Mutational analysis of a nanobody designed against the protease Prp

The target is Prp, a bacterial cysteine protease involved in ribosomal protein processing. The site spans a helical surface, neighbouring strands and nearby loops, and mixes hydrophobic side chains with polar groups and accessible backbone. All structures and binding outcomes described here are computed predictions, not experimental measurements.

Target sequence: MIKVHLIKKDDQYISLEVVGHANYAEHGQDLVCAAVSAIVIGGFNAFNDSDIKSIELKEGYAFVEVDLNKGQEVLKVLEIQLKTLEESYPKYIKIK

Starting nanobody: EVQLVESGGGLVQAGGSLRLSCVASGITFYRFVLAWYRQPPGNERDWVATILKRLTNYADSVKGRFTVSRDNAKNTLYLQMNSLEPEDTATYYCWDFLRNIWGQGTLVTVSS

Structure prediction before any mutation:
């Protein structure tokens, strides 16, 4: 299962963490892993470099933290895309 | 078809330097997320560094000694390794995040 952790404070996006999008061992999981990987890469490429406070990308792990009031539209799009996947594939992805 | 090929490994004395290269072929490259991993003999593969555009991130064990960089015109990822220690001995791999593709690896041996 892919786990997404999105942190907000006072209606501002702070960070996004995605774990488990390289787990191809389960039936049906590989399609959702590919979709999540594309969402993450596209979104992380869309940030202005100066908006990013911290970033980490490894096999099955993605994390970004933004400076206060920066990168908000990118994280909003990422949230919408990931929630769209969760609604369609609730067995394979969870957002909290 | 996309392939990653590492080179530049070898035997080096502690305190020395090496520069590894990873050439990506079969792509029209711009937005790749690329990383270096290493596998010490008899151990699991460890993350070393990642590059996304101009943003870099490093494992604590190599921070300040290793520098990752990219030449987009040559489709090449580099790892500059300075102040090498025997603990840096490993097979070094480059990795493409989106395609989940690994190179064949290049061996680095650091003698005391």
């Amino acid at each position: 299962m892919i786990k997404v952790h999105l942190i907000k404070k006072d209606d501002q996006y702070i960070s996004l963490e995605v774990v488990g999008h390289a787990n191809y061992a389960e039936h049906g999981q590989d399609l959702v892993c590919a979709a999540v990987s594309a969402i993450v890469i596209g979104g992380f490429n869309a940030f202005n470099d100066s908006d990013i406070k911290s970033i980490e990308l490894k096999e099955g792990y993605a994390f970004v933290e933004v400076d206060l009031n920066k990168g908000q539209e990118v994280l909003k799009v990422l949230e919408i895309q990931l929630k769209t996947l969760e609604e369609s594939y609730p067995k394979y992805i969870k957002i909290k | 078809e996309v392939q990653l090929v590492e080179s530049g490994g070898g035997l080096v004395q502690a305190g020395g330097s090496l520069r590894l290269s990873c050439v990506a072929s079969g792509i029209t490259f711009y937005r790749f997320v690329l990383a270096w991993y290493r596998q010490p003999p008899g151990n699991e593969r460890d993350w070393v560094a990642t590059i996304l555009k101009r943003l870099t991130n490093y494992a604590d064990s190599v921070k300040g000694r290793f520098t990752v960089s990219r030449d987009n015109a040559k489709n090449t990822l580099y790892l500059q390794m300075n102040s090498l220690e025997p603990e840096d001995t490993a097979t070094y791999y480059c990795w493409d995040f989106l395609r989940n593709i690994w190179g064949q690896g290049t061996l680095v041996t650091v003698s005391s």

Residues are numbered sequentially along each chain, not by an antibody scheme. Every mutant is made from, and compared with, the best nanobody so far, called the current lead.

(1) Asn57Gln lengthens a CDR2 residue that hydrogen-bonds to the backbone of target Ile55. The modelled interaction is essentially unchanged, and the starting design remains the current lead. Glutamine keeps the bond and rests against target Ile55 and Glu56, but losses elsewhere, including binder Lys53's salt bridge to target Asp49, may offset this.

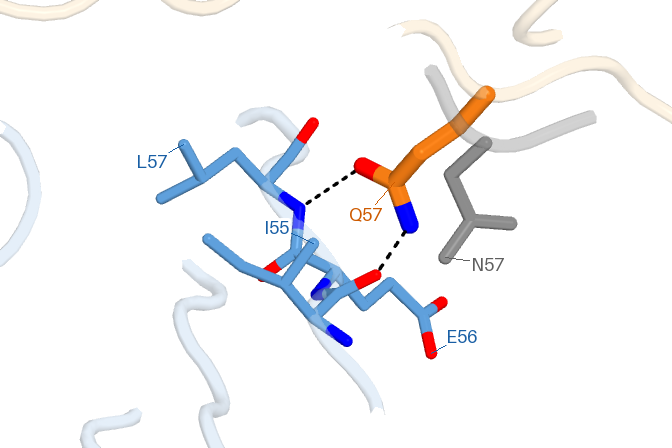
Asn57Gln, with the old side chain gray, the new one orange, and target Ile55, Glu56 and Leu57 blue. These views use one predicted model apiece and draw its polar contacts as dashes; only those that persist from model to model count as bonds in the text.

(2) Leu52Met and Leu55Ser replace CDR2 leucines, the first touching target Phe44 and Leu57, the second target Asp49 and Ile55. The modelled interaction gets weaker. Methionine additionally reaches target Ile55, whereas serine only grazes it. Lost packing at position 55 is a plausible cause, though the mutations are not separated.

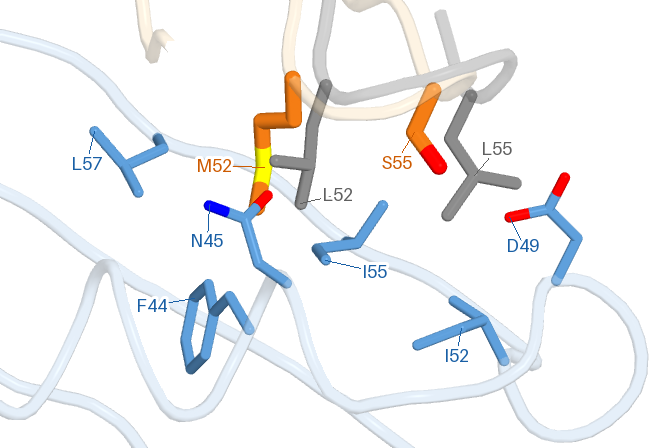
Leu52Met and Leu55Ser with target Phe44, Asp49, Ile55 and Leu57.

(3) Leu52Arg replaces the leucine lying against target Phe44 and Leu57, while Arg54Thr alters a CDR2 residue that scarcely meets target Asp49. Together they weaken the modelled interaction. Arg52 bonds to the backbone of target Phe44 and Phe47, and both new residues engage target Asp49. These polar contacts may not repay the hydrophobic packing given up.

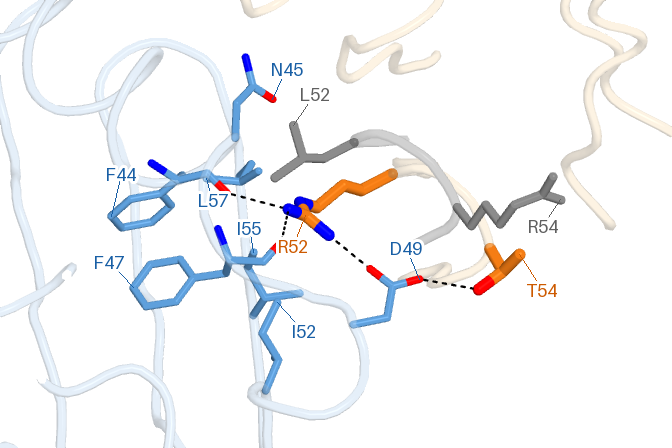
Leu52Arg and Arg54Thr with target Phe44, Phe47, Asp49 and Ile52.

(4) Phe97Tyr adds a hydroxyl to the CDR3 ring that contacts target His21, Ser37, Ile41 and Leu57. Predicted binding stays about level, so phenylalanine is retained. Tyrosine trades target His21 for Val40 and Lys58, suggesting that either ring can cover this patch.

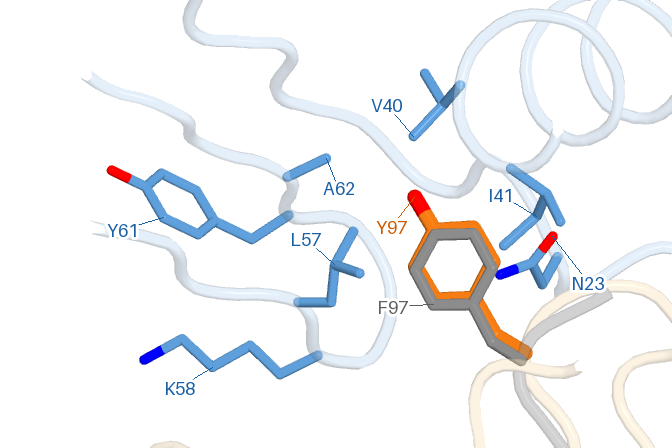
Phe97Tyr with target Val40, Ile41, Leu57 and Lys58.

(5) Lys53Arg changes a CDR2 residue that bonds to the backbone of target Asn45 and Phe47 and forms a salt bridge with Asp49. The modelled interaction gets stronger, and this mutant becomes the current lead. Arginine preserves those contacts and adds a bond to the target's Asn45 side chain, probably because its guanidinium group can serve several acceptors at once.

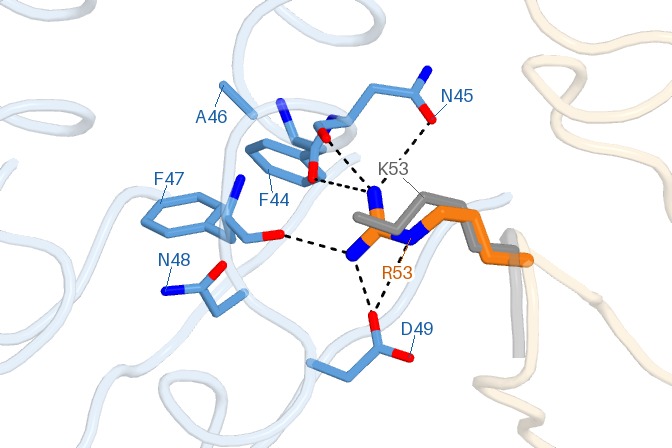
Lys53Arg with target Asn45, Phe47 and Asp49.

(6) Val33Pro, in CDR1, is paired with Leu52Arg. The valine touches target Ile41 and Leu57, the leucine target Phe44 and Leu57. A much weaker modelled interaction results. Proline keeps valine's contacts, and arginine again pairs with target Asp49. Backbone strain from proline or a partly buried charge could be responsible.

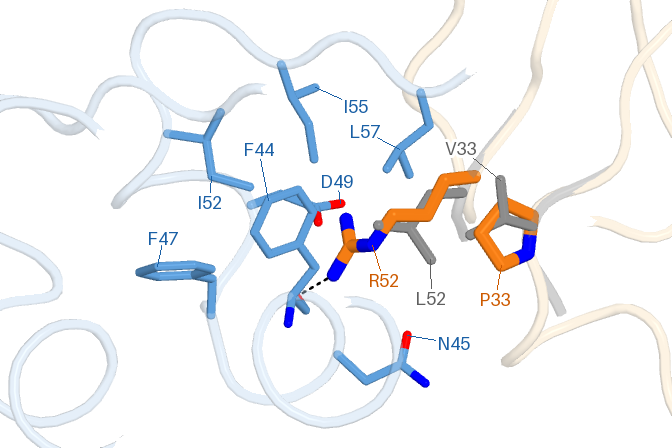
Val33Pro and Leu52Arg with target Phe44, Asp49, Ile55 and Leu57.

(7) Arg53Gly removes the side chain engaging target Asn45, Phe47 and Asp49. The modelled interaction weakens. Glycine merely brushes target Asn45, and new contacts there from binder Arg31 apparently cannot replace the missing hydrogen bonds and salt bridge.

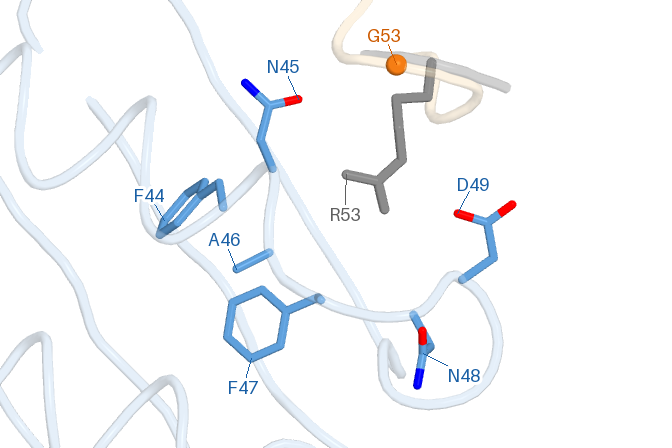
Arg53Gly with target Asn45, Phe47 and Asp49.

(8) Arg54Leu accompanies Asn57Gln. In the current lead, Arg54 forms a salt bridge with target Asp49, and Asn57 lightly touches target Ile55 and Glu56. This mutant's modelled interaction is weaker. Glutamine bonds to the target's Ile55 backbone, but leucine hardly reaches Asp49. Since Asn57Gln alone is neutral in the starting design, the lost salt bridge is the likelier cause.

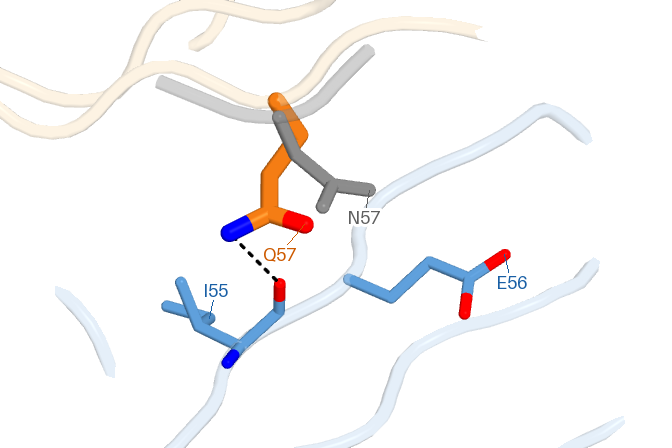
Asn57Gln with target Ile55 and Glu56.

(9) Leu52Phe and Asn57Gln change the leucine against target Phe44 and Leu57 and the asparagine skimming target Ile55 and Glu56. The modelled interaction strengthens, and both mutations are carried forward. Phenylalanine extends the packing to target Asn45 and Ile55, while glutamine bonds to the target's Leu57 backbone. Given glutamine's earlier neutrality, the ring's fuller fit probably matters more, though the two may cooperate.

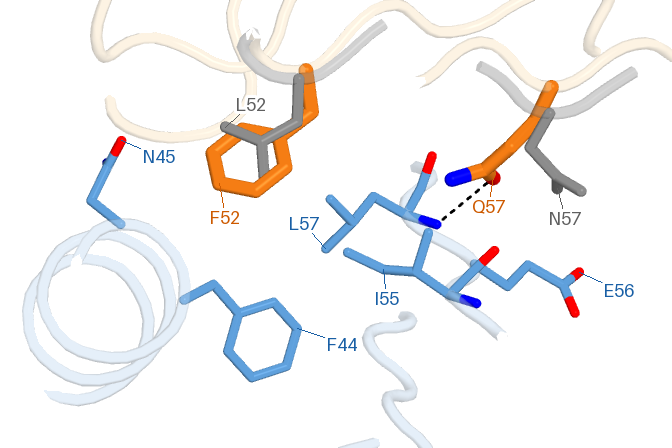
Leu52Phe and Asn57Gln with target Phe44, Asn45, Ile55 and Leu57.

(10) Arg53Trp puts an indole in place of the arginine linking target Asn45, Phe47 and Asp49. The modelled interaction becomes far weaker. Tryptophan manages only a hydrogen bond to target Asp49, which suggests that bulk cannot substitute for charge and multiple donors.

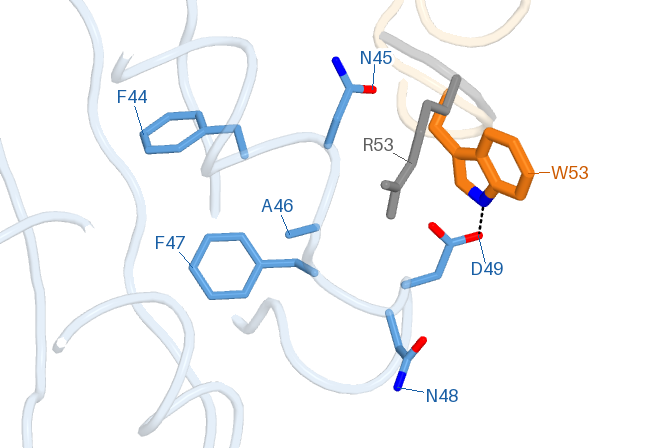
Arg53Trp with target Asn45, Phe47 and Asp49.

(11) Phe52Tyr adds a hydroxyl to the ring seated among target Phe44, Asn45, Ile55 and Leu57. It weakens the modelled interaction. Tyrosine hydrogen-bonds to target Phe44 and Asn45, but binder Arg53 loses its hold on Asn45, so the hydroxyl may be competing with its neighbour.

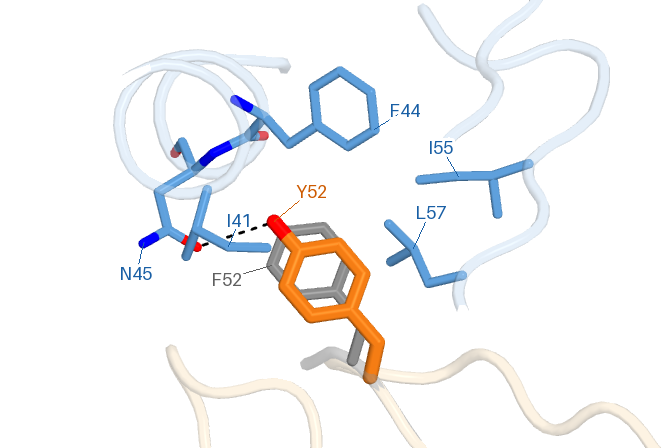
Phe52Tyr with target Phe44, Asn45, Ile55 and Leu57.

(12) Val33Gln and Phe52Tyr alter the valine touching target Ile41 and Leu57 and that same ring beside target Phe44. The modelled interaction weakens sharply. Tyrosine bonds to the target's Phe44 backbone and glutamine to target Asn45, which binder Arg31 no longer contacts. The larger drop than with tyrosine alone hints that glutamine disturbs this region.

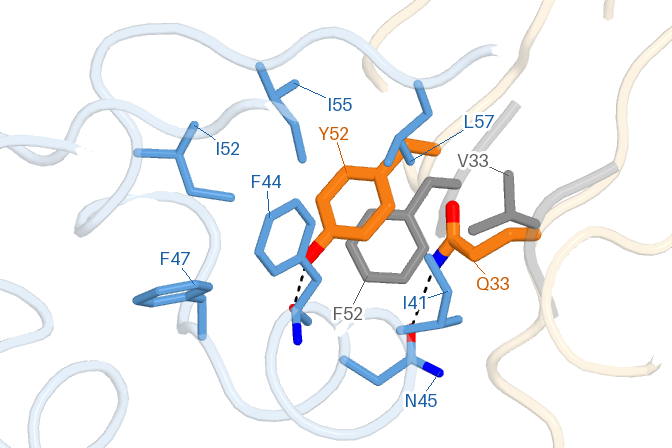
Val33Gln and Phe52Tyr with target Ile41, Phe44, Asn45 and Leu57.

(13) Phe97Gln replaces the ring now spanning target His21, Ser37, Val40, Ile41, Leu57 and Ala62. The modelled interaction is much weaker. Glutamine bonds to target His21 and packs only against Ile41, so the loss of broad nonpolar contact is the likely reason.

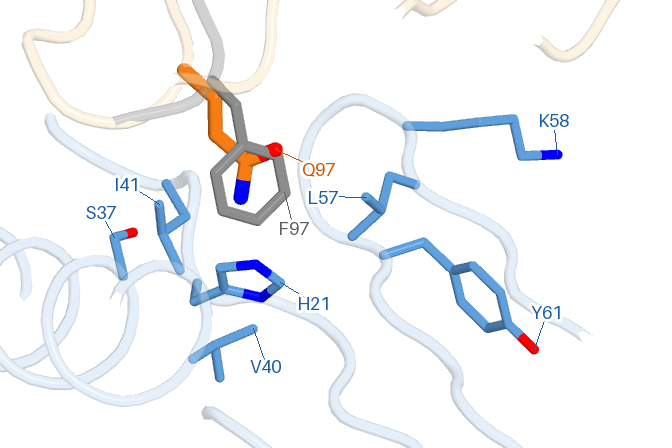
Phe97Gln with target His21, Ser37, Val40, Ile41 and Leu57.

(14) Val33Ala trims the residue touching target Ile41 and Leu57, and Leu55Phe enlarges one resting on target Ile55. The pair makes the modelled interaction stronger and enters the current lead. Alanine keeps only target Leu57, while phenylalanine covers target Asp49, Ile52 and Ile55. Wider packing may explain the gain, but neither mutation is tested alone.

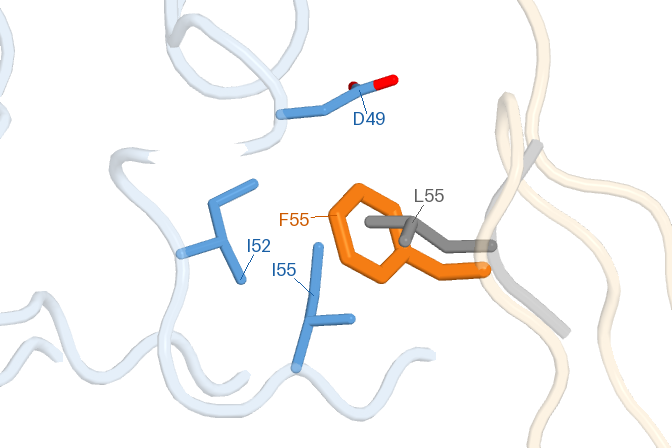
Leu55Phe with target Asp49, Ile52 and Ile55.

(15) Arg54Tyr and Phe97Gly replace a salt-bridge partner of target Asp49 and the ring covering the patch around target Ile41 and Leu57. The modelled interaction weakens greatly. Tyrosine only skims target Asp49, and glycine makes no lasting contact. Both losses may contribute, consistent with earlier mutants at these positions.

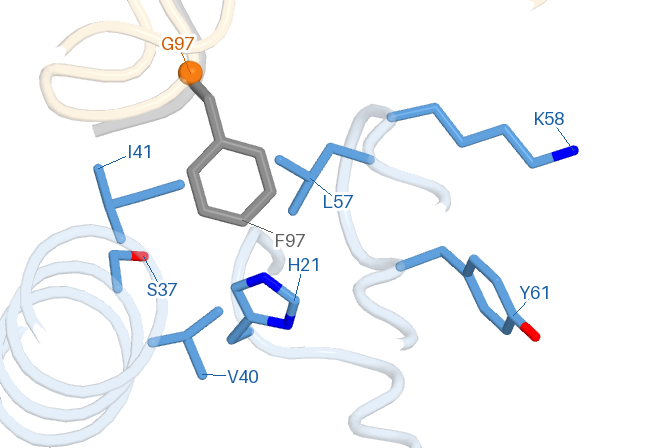
Phe97Gly with target His21, Val40, Ile41 and Leu57.

(16) Phe52His changes the ring among target Phe44, Asn45, Ile55 and Leu57, and Trp95Gly removes a CDR3 side chain lying against target Lys58 and Glu59. A weaker modelled interaction follows. Histidine bonds to target Asn45 but leaves Ile55, and glycine has no stable contact. The nanobody also shifts, and its Tyr37 loses a bond to the target's Glu59 backbone. Reduced packing at either position could underlie this.

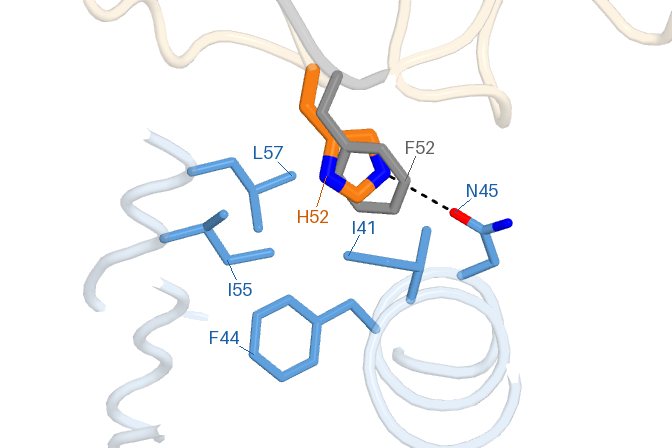
Phe52His with target Phe44, Asn45, Ile55 and Leu57.

(17) Thr50Ala and Trp95Ala shorten a CDR2 threonine bonded to the backbone of target Leu57 and the tryptophan against target Lys58 and Glu59. The modelled interaction gets far weaker. Ala50 just grazes target Leu57, and Ala95 finds no steady partner. Losing both holds on this stretch of the target probably explains the drop, though their shares are unknown.

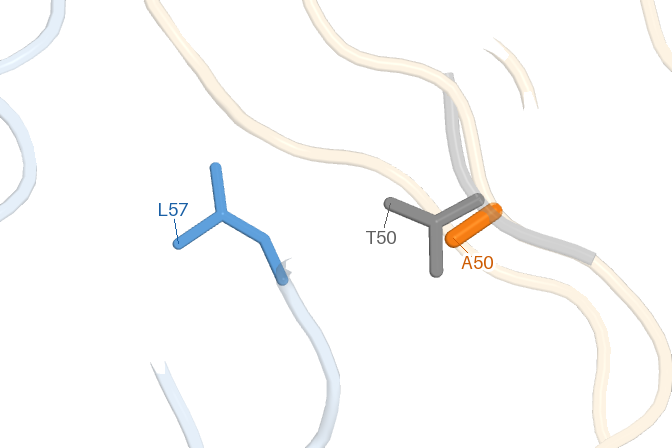
Thr50Ala with target Leu57.

The best design is mutant 14, which carries Val33Ala, Leu52Phe, Lys53Arg, Leu55Phe and Asn57Gln. Its modelled interaction is far stronger than that of the starting nanobody, and its interface is predicted with confidence.

Final nanobody: EVQLVESGGGLVQAGGSLRLSCVASGITFYRFALAWYRQPPGNERDWVATIFRRFTQYADSVKGRFTVSRDNAKNTLYLQMNSLEPEDTATYYCWDFLRNIWGQGTLVTVSS

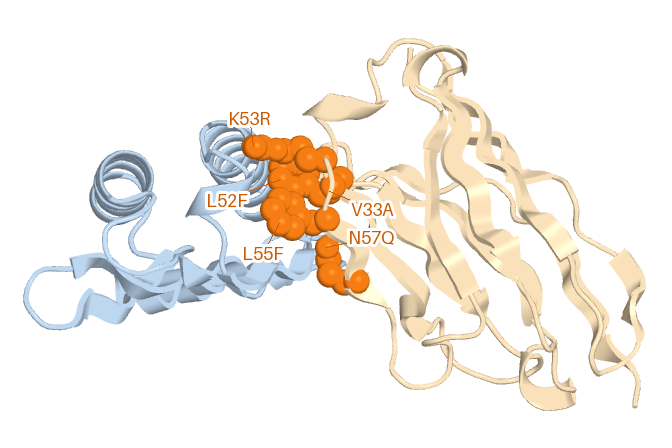
The final complex, with the target pale blue, the binder pale orange, and side chains that differ from the start as orange spheres.

Against Prp, the predictions favor aromatic packing next to a positively charged CDR2. Binder position 97 suits phenylalanine or tyrosine over target Val40, Ile41 and Leu57, whereas position 52 does best with phenylalanine, without a hydroxyl, beside target Phe44. Arginines at binder positions 53 and 54 pair with target Asp49, and the first also bonds to the nearby backbone. Binder Phe55 and Ala33 are favored as a pair. Binder Thr50 and Gln57 bond to the backbone of target Leu57, and binder Trp95 covers target Lys58 and Glu59; these appear worth keeping, although the support comes from combined mutations.

The predictions disfavor glutamine or glycine at binder position 97 and loss of the charge at 53. Mutants with polar or charged residues at 52, uncharged residues at 54, serine at 55, or proline or glutamine at 33 also fare worse, mostly in combinations. An added hydrogen bond seldom improves predicted binding here when it costs packing or displaces a neighbour's contacts.